# Fitting a minibinder to a bacterial cytotoxin

The site on this bacterial cytotoxin posed a mixed chemical problem: nonpolar side chains from a strand and neighboring helices lay among acidic and basic ones. A binder had to cover the oily surface without depriving the charges of water or a partner.

Target sequence: MELYFTEQFEAAYDKLTADEKRGVLKALNLLGDNPKYSSLYVKKMEGCRNIWEARSSKRVRMTFEMKGNVILLRNVGEHDRVLKNP

Starting minibinder: MEELVRRYLERARELPPDPEAARRARKAVMASMSDPERYRFLAQVYGALFYLTHDLEEEGTPESLALARHFHAVRKGTMRDTVEVKARMAQ

The predicted pose of the binder on its target:
């Protein structure tokens, strides 16, 4: 899978703690290799057209769009905050 | 495309730590590309810089942290270029 990044994702990523960044980078490596890995808990978000959610840790989520072999990363952060702006 | 990205990143590491030098170098690579090709190239360069910056920060030496700050700036400039190309493609 090819990963593309948005300005929103970059800004949100830069606000993460060092531990959260390490978890996100690990999750991004897995997502680029195979979005079907069970540890990612990838699911399509209800009420959103073509927006998906993956877990980086218990509290940290990433949102992305997926089309063909392309993944466009939209947001990352604490679960409740990401749900308000996926 | 992967070879162009790899060669650009090698060149960017050899250049002085000046984000404008890195920008001129990637503009030269993209000079013959279409906007869809430029968008793909920039996205791949951005992704590589994303991981590079993290690795340099984790290394944590004064030299690696200085390089991390430089490549963080190059990464930001690459994102701005990506947004500009995508905006042209949407017109």
């Amino acid at each position: 899978m090819e990963l593309y990044f948005t300005e929103q994702f970059e800004a949100a990523y830069d606000k993460l703690t060092a531990d959260e960044k390490r978890g996100v980078l690990k999750a991004l490596n897995l997502l680029g290799d195979n979005p079907k890995y069970s540890s990612l808990y990838v699911k399509k978000m209800e009420g959103c057209r073509n927006i998906w959610e993956a877990r980086s840790s218990k509290r940290v989520r990433m949102t992305f769009e997926m089309k063909g072999n392309v993944i466009l990363l939209r947001n990352v952060g604490e679960h409740d905050r990401v749900l308000k702006n996926p | 495309m992967e070879e162009l990205v790899r060669r650009y990143l090698e060149r960017a590491r050899e250049l002085p730590p000046d984000p404008e030098a890195a920008r001129r170098a990637r503009k030269a690579v993209m000079a013959s590309m279409s906007d869809p090709e430029r968008y793909r190239f920039l996205a791949q360069v951005y992704g590589a810089l994303f991981y590079l910056t993290h690795d340099l920060e984790e290394e944590g030496t004064p030299e690696s942290l200085a390089l991390a700050r430089h490549f963080h700036a190059v990464r930001k400039g690459t994102m701005r270029d990506t947004v500009e190309v995508k905006a042209r493609m949407a017109q």

The binder's third helix lay across target Y4, F5, F9, Y13, L25 and L28, while its fourth faced the acidic target residues E7, E10 and D14. All structures and outcomes here were computed, not measured, and real binding may differ. Each variant was made from the working design, the best one up to that point.

## M79E

Checked in silico, M79E looked like a large downgrade. Methionine, on the binder's fourth helix, had rested against target F5, T6 and E7; with glutamate, the binder could not be placed reliably. A negative charge probably suited neither the aromatic ring nor the nearby acids.

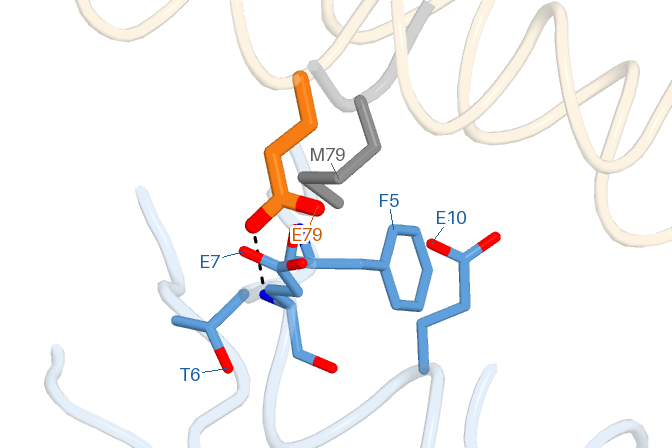
M79E, with the old side chain gray, the new one orange, and target F5, T6, E7 and E10 blue. These views use one predicted model apiece and draw its polar contacts as dashes; the discussion ignores those that don't recur across predictions.

## R75H

With R75H in place, predicted binding was far weaker than for the working design. This fourth-helix arginine had formed a salt bridge with target D14, and the variant had no trustworthy bound arrangement. Histidine, shorter and mostly neutral, was presumably a poor partner for aspartate.

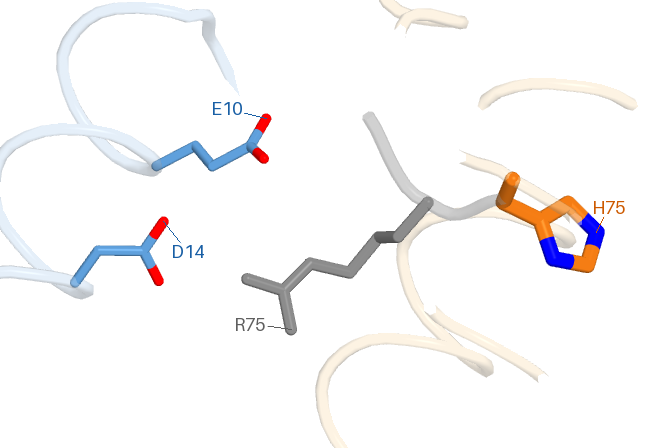
R75H, overlaid on the earlier design's pose, with target E10 and D14.

## Y51F

Y51F yielded a much tighter predicted binder and became the working design. The third-helix tyrosine had touched target L25 and hydrogen-bonded to N29; phenylalanine instead met target L3, L25 and L28. Removing the hydroxyl may have let the ring settle among leucines. The gain came although binder H54 and E58 lost contact with target R22, and binder H72 with target D14.

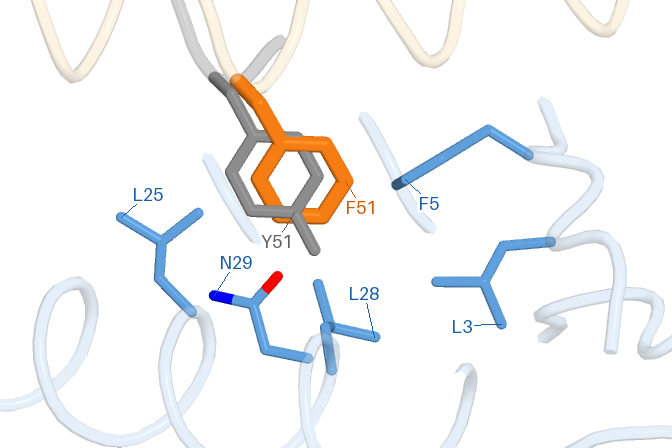
Y51F with target L3, F5, L25, L28 and N29.

## Y46F

Y46F was a large predicted regression from the working design. The ring, on the third helix, still lay against target F5 and E10, but its hydrogen bond to E10 disappeared. This hydroxyl seemed valuable, and a salt bridge gained between binder R75 and target D14 did not compensate.

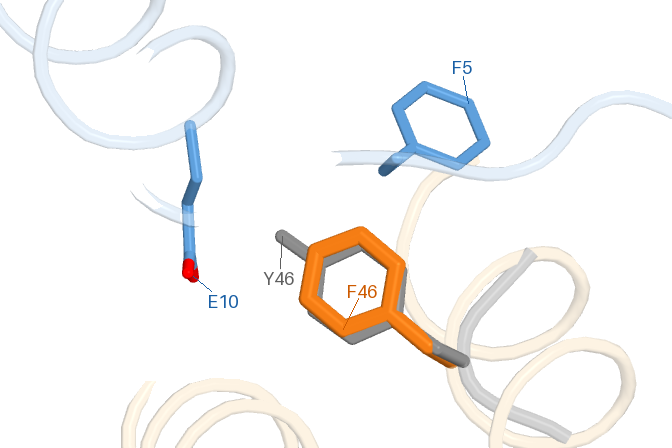
Y46F beside target F5 and E10.

## M79Y

The binder bearing M79Y greatly underperformed the working design in the prediction. Tyrosine kept contact with target T6 and E7 and hydrogen-bonded to the latter's backbone, but lost target F5. Binder V83 also left target E7. The rigid ring perhaps could not fit where flexible methionine had.

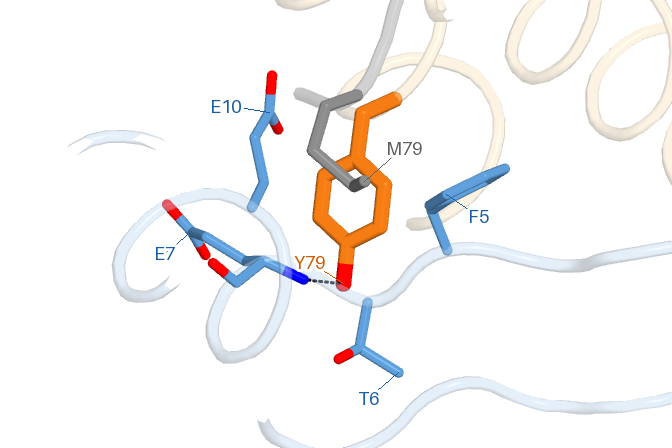
M79Y with target F5, T6, E7 and E10.

## M79K

In silico, M79K looked like a major downgrade. Lysine exchanged methionine's packing for a hydrogen bond to the backbone of target F5. Despite new contacts elsewhere, binder K76 lost target E10 and binder F50 lost target L28. Even beside acids, this position apparently needed nonpolar packing more than positive charge.

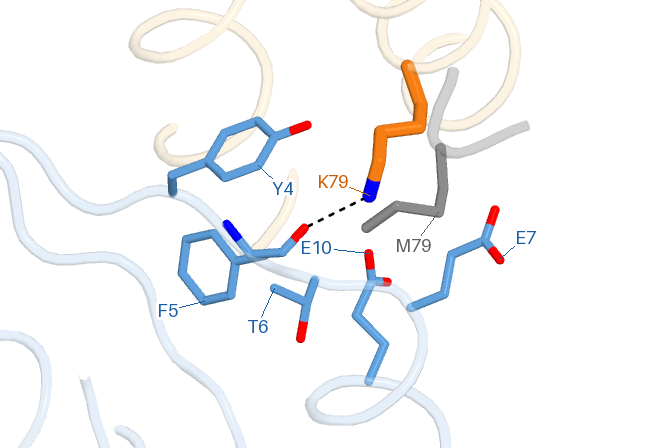
M79K with target Y4, F5, T6, E7 and E10.

## V83P

With V83P, modelled binding was weaker than for the working design. Valine had leaned on target E7, whereas proline made no lasting contact. Lacking a backbone amide hydrogen, proline may also have disturbed the fourth helix.

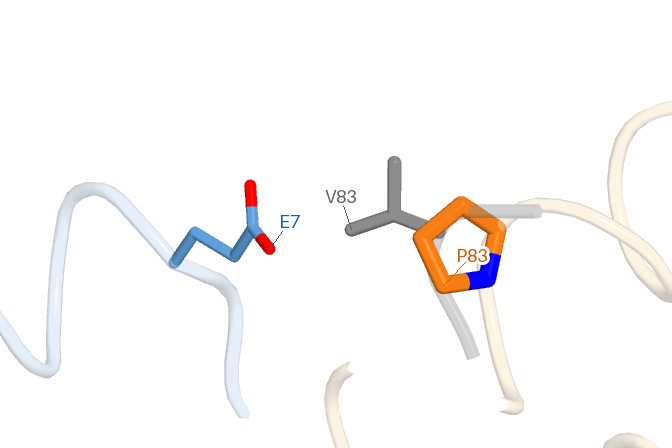
V83P near target E7.

## H54V

H54V gave a far looser predicted binder. Histidine, on the third helix, had touched target L25; with valine, the binder's placement became uncertain. A short, branched side chain may have lacked the reach, and valine also favors helices poorly.

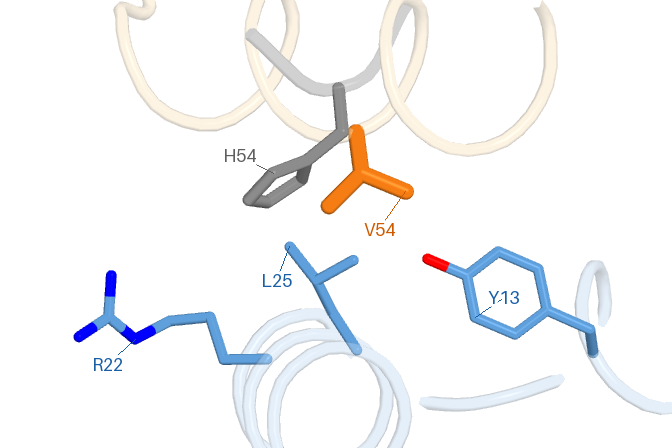
H54V with target Y13, R22 and L25.

## Y46W

Y46W marked a steep computed regression. Tyrosine had combined contact with target F5 and a hydrogen bond to target E10, but no dependable complex emerged with tryptophan. Like phenylalanine, it lacked the hydroxyl, and its bulk may have added crowding.

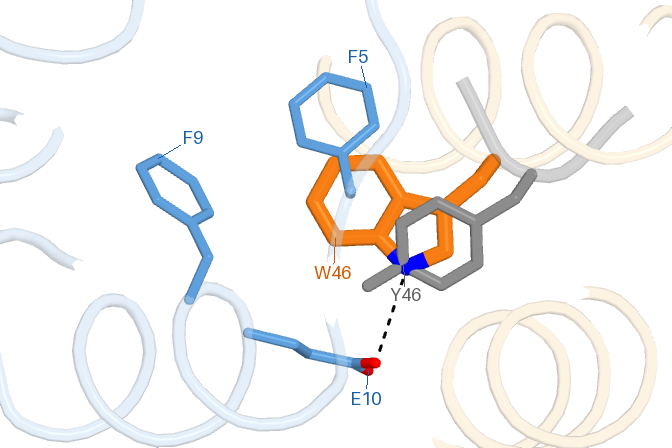
Y46W with target F5, F9 and E10.

## Y39A

The Y39A variant was predicted to underperform the working design. The third-helix tyrosine had rested on target Y4, while alanine found no consistent partner. Losing that aromatic contact was the likely cost.

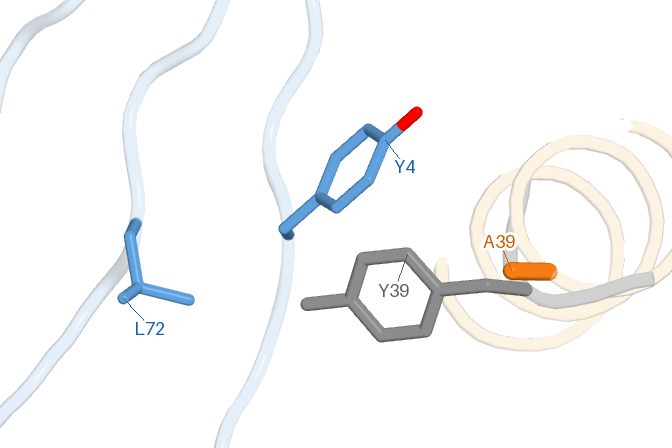
Y39A near target Y4 and L72.

## K76M

Checked computationally, K76M looked much worse. The fourth-helix lysine had formed salt bridges with target E10 and D14, and methionine left the binding geometry unresolved. Because methionine is also long and flexible, the missing charge was the likeliest cause.

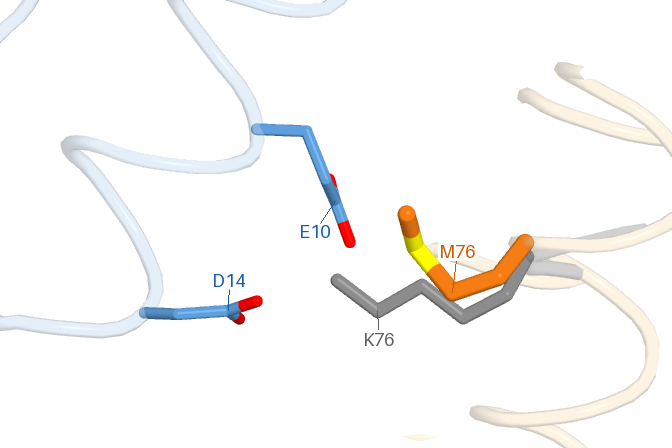
K76M beside target E10 and D14.

## H54F

With H54F in place, predicted binding was stronger, and the mutation joined Y51F in the working design. Where histidine had reached only target L25, phenylalanine spread across A18, K21, R22 and L25, plausibly using the nonpolar stems of the basic residues. Among other shifts, binder E58 regained its salt bridge with target R22, while binder F50 and F51 lost target L28.

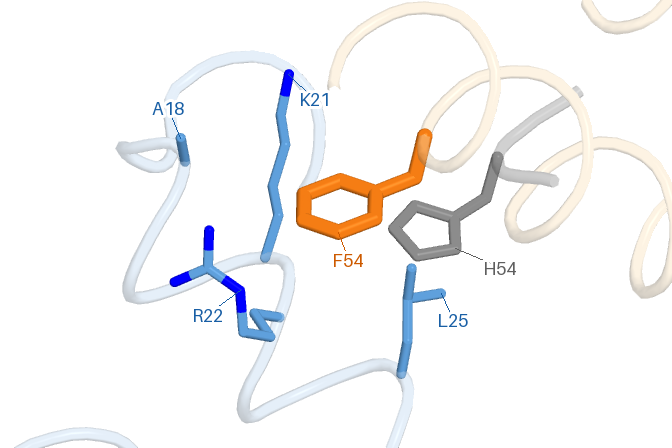
H54F with target A18, K21, R22 and L25.

## Y39N

Y39N yielded a looser modelled binder. Asparagine still touched target Y4, so the contacts alone did not explain the decline. Together with the alanine result, it suggested that a broad ring served better than a small side chain.

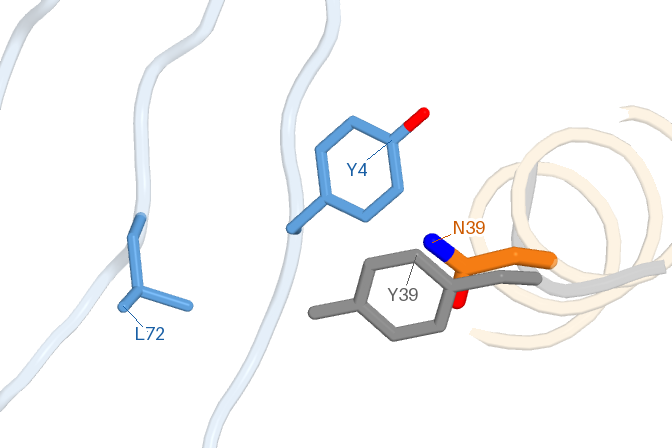
Y39N near target Y4 and L72.

## G47L

G47L was a predicted improvement and was carried forward. Glycine had only grazed target F5, whereas leucine nestled against target L3 and F5. It probably filled a nonpolar gap and may also have steadied the third helix.

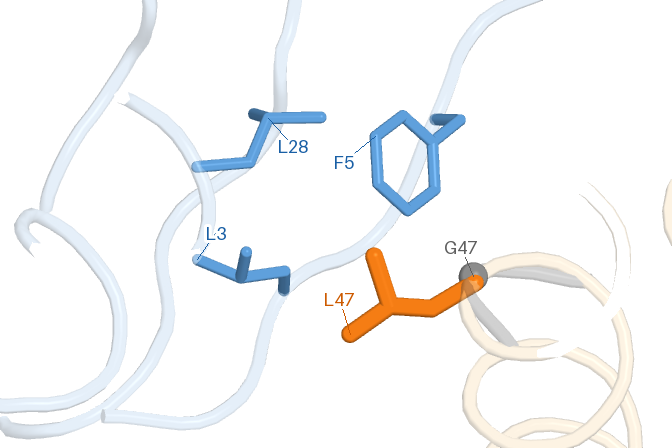
G47L with target L3, F5 and L28.

## V83Q

The binder bearing V83Q performed like the working design in the prediction, and valine was retained. Valine had sat against target E7; glutamine merely brushed target F5 and E7. That packing therefore seemed dispensable, pointing to backbone disruption as proline's problem.

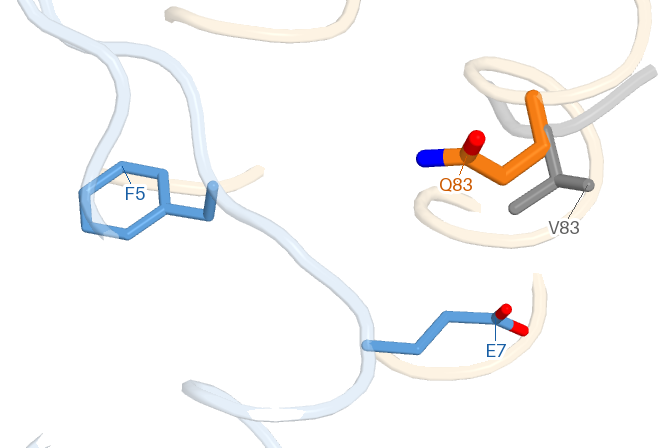
V83Q near target F5 and E7.

## F50L

In silico, F50L looked like an upgrade, and it entered the working design. The third-helix phenylalanine had contacted target F5, F9, Y13 and L25, while leucine kept only F5 and Y13. The contacts did not account for the gain, though a smaller side chain might have fitted more comfortably.

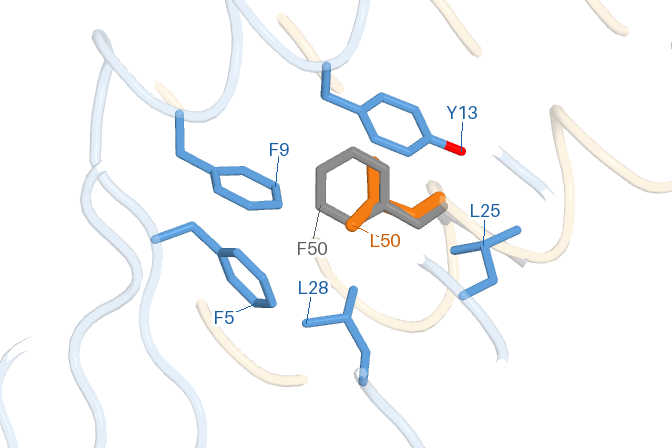
F50L with target F5, F9, Y13, L25 and L28.

## E57D

With E57D, expected binding was about the same, and the mutation was not kept. The third-helix glutamate had scarcely reached target K21, and aspartate had no regular partner, consistent with a peripheral position. Elsewhere, binder H72 gained a hydrogen bond to target D14 while binder K76 lost target E10.

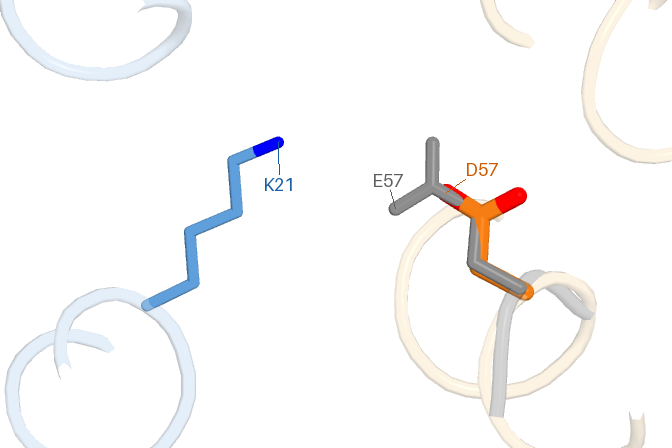
E57D near target K21.

## R40H

R40H yielded a binder predicted to be equivalent to the working design, which stayed unchanged. Histidine, on the third helix, preserved arginine's packing against target E2 but not its salt bridge, suggesting that this charge pair contributed little.

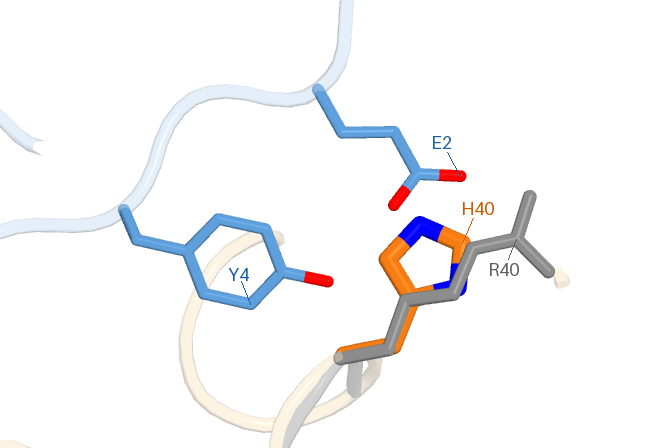
R40H beside target E2 and Y4.

## What this target wants from a binder

The best design combined G47L/F50L/Y51F/F54 substitutions on the third helix, the last being H54F. It had a confidently modelled interface and was predicted to bind far better than the start.

Final sequence: MEELVRRYLERARELPPDPEAARRARKAVMASMSDPERYRFLAQVYLALLFLTFDLEEEGTPESLALARHFHAVRKGTMRDTVEVKARMAQ

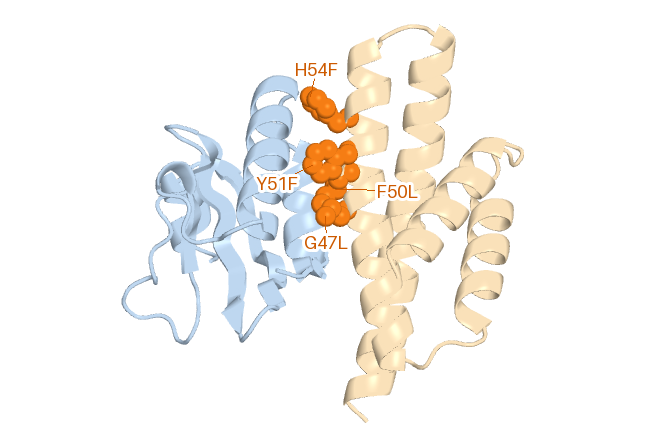
The final complex, with the target pale blue, the binder pale orange and the side chains that differ from the start as orange spheres.

The predictions favored a fitted nonpolar face on the binder's third helix: L47 against target L3 and F5, L50 against target F5 and Y13, F51 against target L25, and F54 spanning target A18 to L25. Fit seemed to matter more than size, since binder position 47 gained by growing and position 50 by shrinking. Binder Y39 over target Y4, and flexible binder M79 beside target F5, beat every replacement tried.

They also favored polar partners for target E10 and D14: the hydroxyl of binder Y46 and the positive charges of binder R75 and K76. Binder positions 40, 57 and 83 each tolerated a change. The predicted things to avoid in the binder were removing those polar partners, charge or a bulky ring at 79, small side chains at 39 or 54, and proline at 83.